# Side-chain swaps in a minibinder against ribosomal protein uL10

The target is the bacterial large ribosomal subunit protein uL10.

Target sequence: MKKSEKPLFVQNLTEHLKTATSFVLVDYTGLTVKMQQELKKRLREIGADMSIVKNTLFKRAGVEAKVSEETLSDTVLSGPTALVITENDPIAPLQILHKFAKEFELPHFKVGIIDGSFRDKLALEKLATLPSKEILYAQTVGALASPMYGLVSTLQGNIQKLLYILKEKSRMTG

Starting binder: SRRRLARVLRGAARELRELRDVLYPEDIREAIRIMRRMYEEGADNPEIFVELEMELIDELYKMIIRPQ

All structures here are computed, and every effect is a prediction drawn from the modelled interface rather than a measurement.

1. The binder swaps E47Q and M63K have a strongly negative predicted effect relative to the reference, the best design so far and here the starting binder. No reliable pose emerges. E47 only grazes target L144, whereas M63 rests on target L166, so placing a charge against that leucine is the likelier problem.

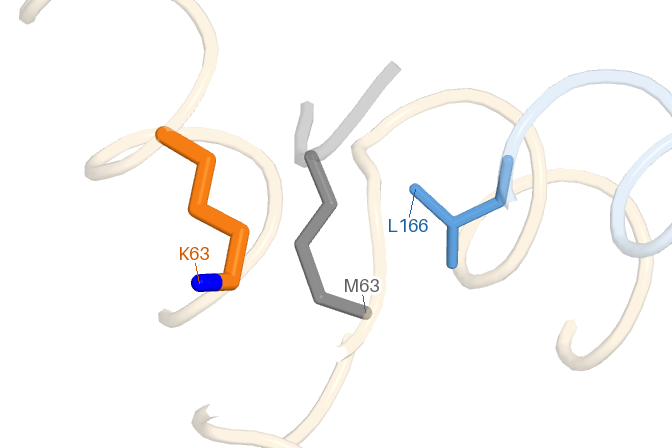
M63K near target L166, with the variant laid onto the earlier pose; in all close-ups the old side chain is gray, the new one orange and target residues blue. Throughout, dashed lines are the polar contacts of just the one model drawn; only those that persist from model to model count as bonds in the text.

2. For L16E with R66A, the predicted effect is sharply negative, and the binder cannot be placed with confidence. R66 hydrogen-bonds to target K169 through its backbone, which alanine could also do. Suspicion falls more on L16E, which substitutes a carboxylate for a leucine lying against target L163.

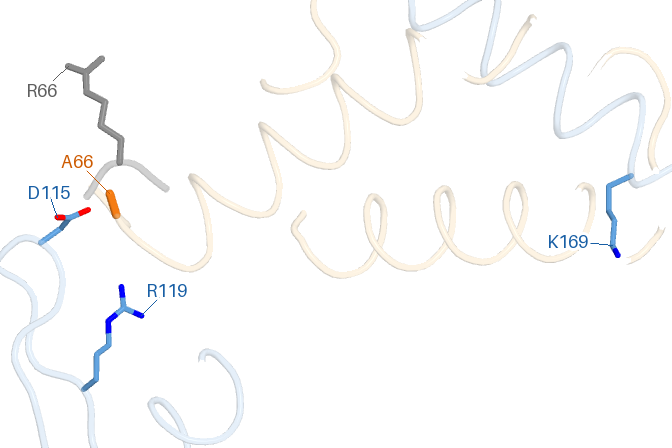
R66A with target D115, R119 and K169.

3. Swapping P67L and Q68T has a positive predicted effect, and this design becomes the reference. P67 touches target S117, while L67 lies against K169 and S170 and hydrogen-bonds through its backbone to T173. Q68 meets target K169 and T173; T68 keeps K169 and reaches L127. The reseated tail apparently outweighs losses elsewhere, including the hydrogen bond from binder Y24 to target K169.

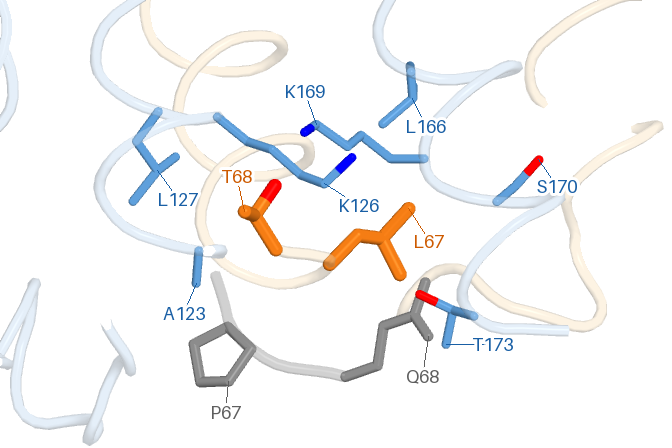
Q68T and P67L near target L127, K169, S170 and T173, with the old binder laid onto the new pose.

4. Together, L5A, V8I, E53M and T68S give a strongly negative predicted effect, with no dependable pose. Methionine cannot reproduce the hydrogen bonds from E53 to target T140 and N158. The other swaps alter side chains resting on target V152 (L5), L155 and Q156 (V8), and L127 and K169 (T68), so several losses may add up.

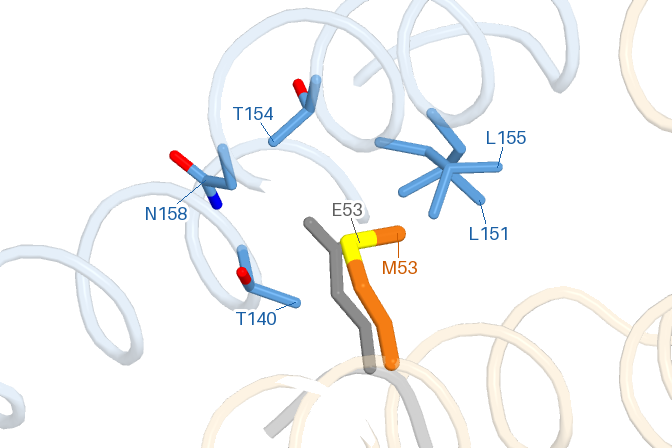
E53M with target T140, L155 and N158.

5. The predicted effect of E47D, E53D, I57N and M63F is heavily negative, leaving the pose uncertain. I57 nestles among target L136, Y137 and L162, a largely hydrophobic setting ill suited to asparagine. Aspartate at 53 keeps the charge but may be too short to reach target T140 and N158.

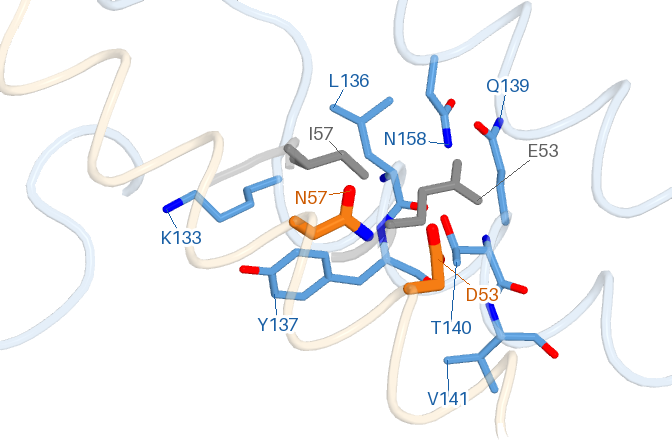
E53D and I57N near target L136, Y137, T140 and N158, with the variant laid onto the earlier pose.

6. With E15R, D44E, E53Q and R66G, the predicted effect is negative. R15 still touches target L163 but forfeits the salt bridge from E15 to target K167, setting like charges near each other. Q53 keeps the hydrogen bond to target N158 and trades the one to T140 for one to the L155 backbone. Binder positions 44 and 66 have no steady contact before or after, although glycine may loosen the third helix.

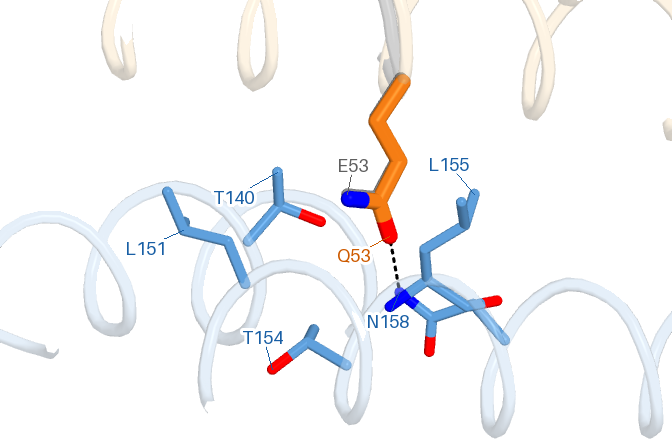
E53Q with target T140, L155 and N158.

7. S1F, R4Q and L67V bring a large negative predicted effect, and no trustworthy pose is found. In the reference, R4 lies along target Y149 and V152 and hydrogen-bonds to S153, Q156 and the Y149 backbone, a network that the shorter glutamine probably cannot span. Valine at 67 may also cover target K169 and S170 less well than leucine.

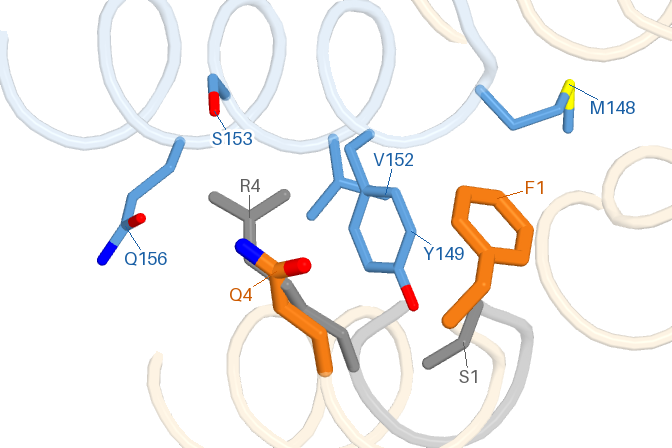
R4Q and S1F with target M148, Y149, V152, S153 and Q156.

8. Combining L9I, A12D, F49L and I57S is strongly negative in its predicted effect, and the binder finds no convincing placement. Serine strips hydrophobic bulk from beside target L136, Y137 and L162, while F49L shrinks the side chain covering target L151, V152 and L155. A12D adds a charge near target I159 and L163. Any of these could contribute.

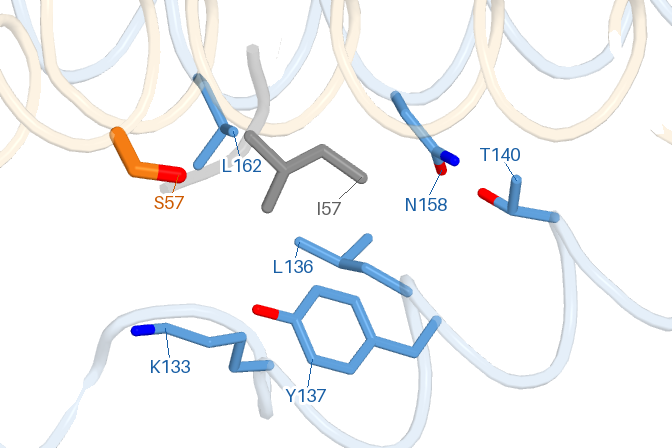
I57S near target L136, Y137 and L162, with the variant laid onto the earlier pose.

9. For R4E, L9E, E53P and L60K, the predicted effect is again very negative, without a reliable pose. The swaps reverse the charge at 4 and put charges near target L155 (position 9) and against target I159 and L162 (position 60). Proline removes the hydrogen-bonding side chain at 53 and probably distorts the third helix.

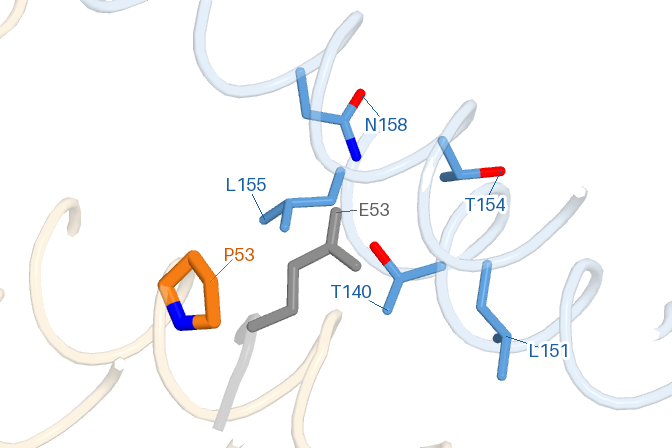
E53P near target T140, L155 and N158, with the variant laid onto the earlier pose.

10. The pair L9M and I64K produces a strongly negative predicted effect and an unresolved pose. L9 merely brushes target L155, and methionine is a mild replacement. I64, however, fits among target L130, L162, I165 and L166, so the cost of burying a lysine is the more plausible explanation.

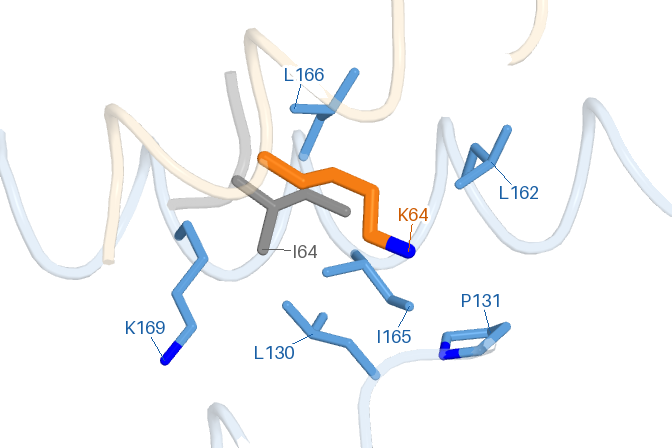
I64K with target L130, L162, I165 and L166.

11. R4I, L9Y, L16M and A43L have a markedly negative predicted effect. I4 retains contact with target V152 but none of the arginine's hydrogen bonds. Y9 finds no steady partner, M16 loosens the contact with target L163, and binder L5 leaves target V152. L43 meets target M148 more fully than alanine does, but this and a few other gains seem not to offset the weakened first helix.

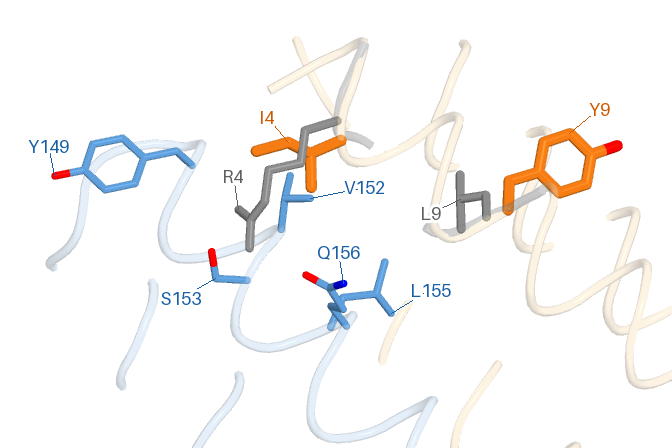
R4I and L9Y with target Y149, V152, S153, L155 and Q156.

12. The predicted effect of A43P, E59I and R66F is positive, and all three swaps pass into the reference. The contacts do not explain the gain. P43 grazes target M148 as alanine does, position 59 remains without a steady partner, and F66 adds only a faint touch on target R119.

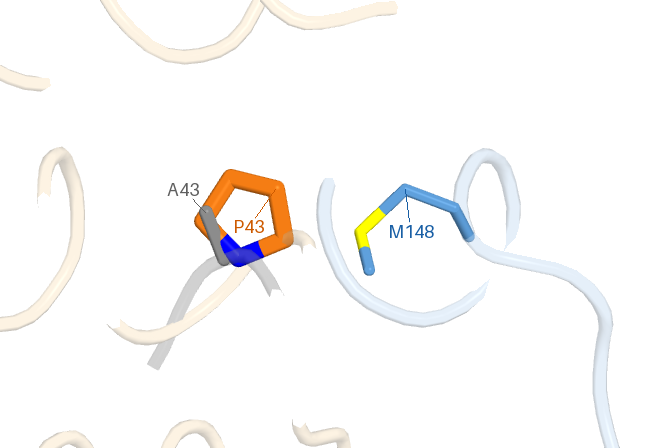
A43P with target M148.

13. M38I and P46Y have an essentially neutral predicted effect, so the reference stands. Isoleucine, like methionine, rests on target L155. Y46 keeps the proline's contact with target L151 and adds both packing against M148 and a hydrogen bond to its backbone. Binder V8 meanwhile loses target L155, which may cancel the gain.

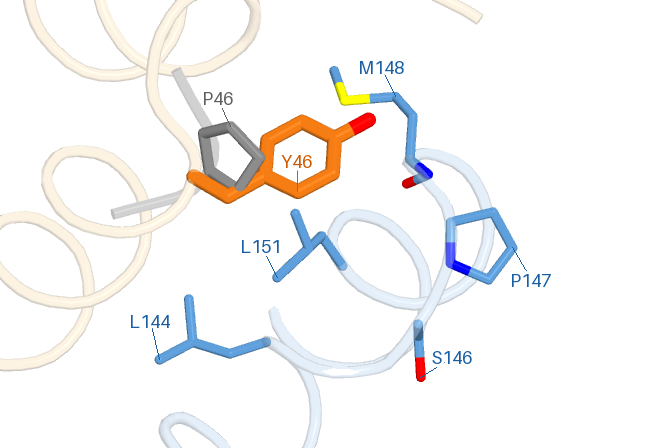
P46Y with target L144, P147, M148 and L151.

14. When A12Y and N45D join M38I and P46Y, the predicted effect is positive, and the reference takes on all four swaps. A12 scarcely reaches target I159 and L163, whereas Y12 covers both, touches Q160 and hydrogen-bonds to the Q156 backbone. I38 and Y46 behave as in trial 13, and binder L9 now settles on target L155. Since position 45 has no steady contact either way, the tyrosine filling the space at 12 is the likeliest source of the gain, though N45D is not excluded.

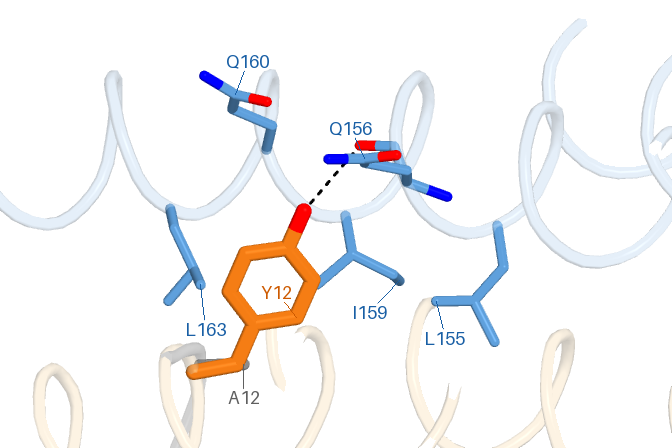
A12Y with target Q156, I159, Q160 and L163.

15. Introducing V8H, V22Y and E53Y has a strongly negative predicted effect, and no credible pose results. V8 sits against target Q156, and V22 only skims target S170. Larger rings may crowd the interface, especially at 53, where glutamate fits against target T140 and L155 while hydrogen-bonding to T140 and N158.

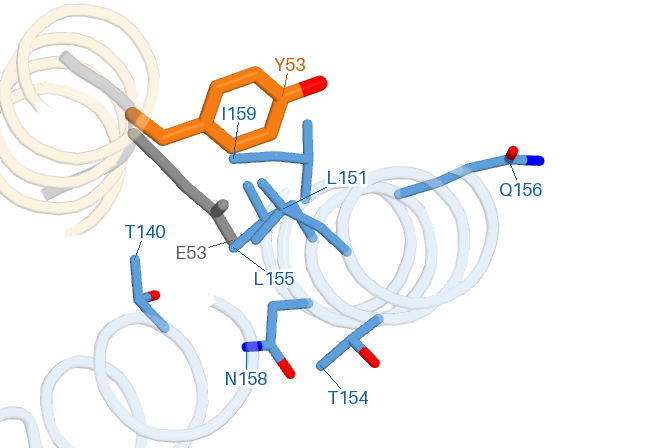
E53Y with target T140, L155 and N158.

16. S1L, Y12R and F49M are deeply negative in their predicted effect, with the binder's position left in doubt. S1 contributes little contact, but the other swaps remove two aromatic rings: Y12 from target I159, Q160 and L163, and F49 from target L151 and L155. Flexible arginine and methionine presumably cover these surfaces less well.

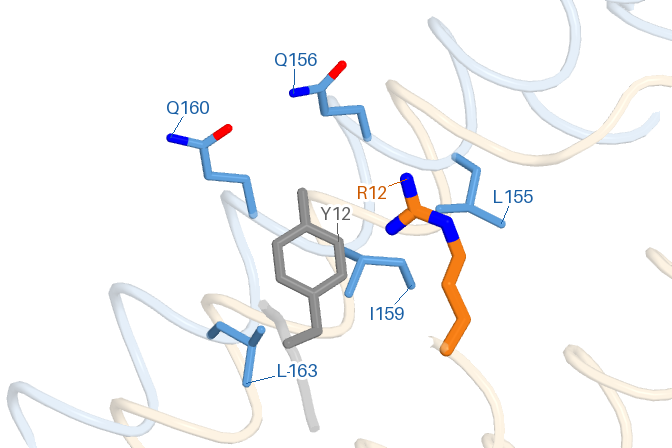
Y12R near target Q156, I159, Q160 and L163, with the variant laid onto the earlier pose.

17. From E15N, E53K, M54I and L60F comes a large negative predicted effect, with no reliable pose. Asparagine cannot form the salt bridge to target K167, and lysine reverses the charge beside target T140 and N158. The remaining swaps reshape hydrophobic contacts with target Y137 (position 54) and I159 and L162 (position 60), so the cause cannot be singled out.

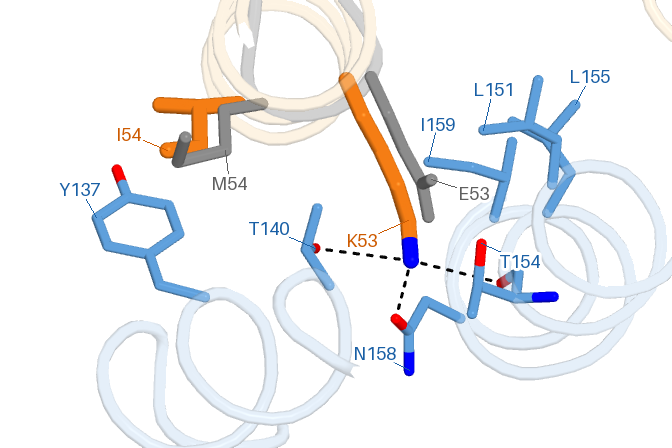
E53K and M54I with target Y137, T140, L155 and N158.

The best design overall is that of trial 14, carrying A12Y, M38I, A43P, N45D, P46Y, E59I, R66F, P67L and Q68T. Its predicted effect relative to the start is strongly positive, and its interface is modelled with confidence.

Final binder: SRRRLARVLRGYARELRELRDVLYPEDIREAIRIMRRIYEEGPDDYEIFVELEMELIDILYKMIIFLT

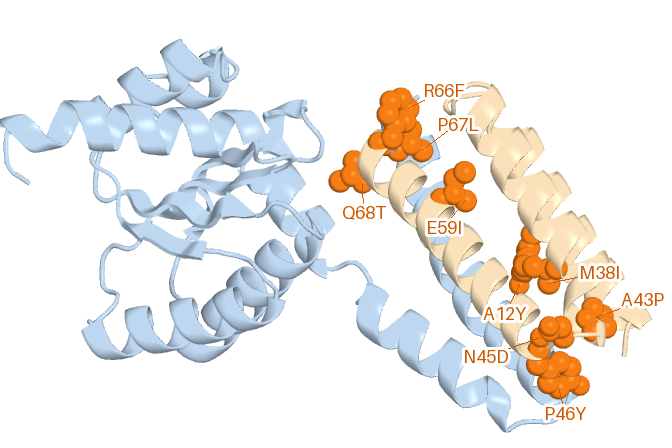
The whole final complex, with the target pale blue, the binder pale orange and side chains that differ from the start as orange spheres.

Because every trial combines swaps, the preferences of single positions remain inferences. The predictions favor a binder whose first and third helices cover the target's hydrophobic surface from L130 to L166. That means nonpolar side chains at binder L16, I57, L60, M63 and I64, and aromatic rings at F49, over target L151 and L155, and Y12, over target I159 and L163. At the tail, L67 and T68 are favored together near target K169.

The predictions also favor keeping three polar anchors: binder R4 for target S153 and Q156, E15 for target K167, and E53 for target T140 and N158. Every variant that replaces one of them fares worse. The swaps to avoid are those that disturb these anchors, shrink the central hydrophobic side chains, or put charged or small polar groups against the target's leucines and isoleucines.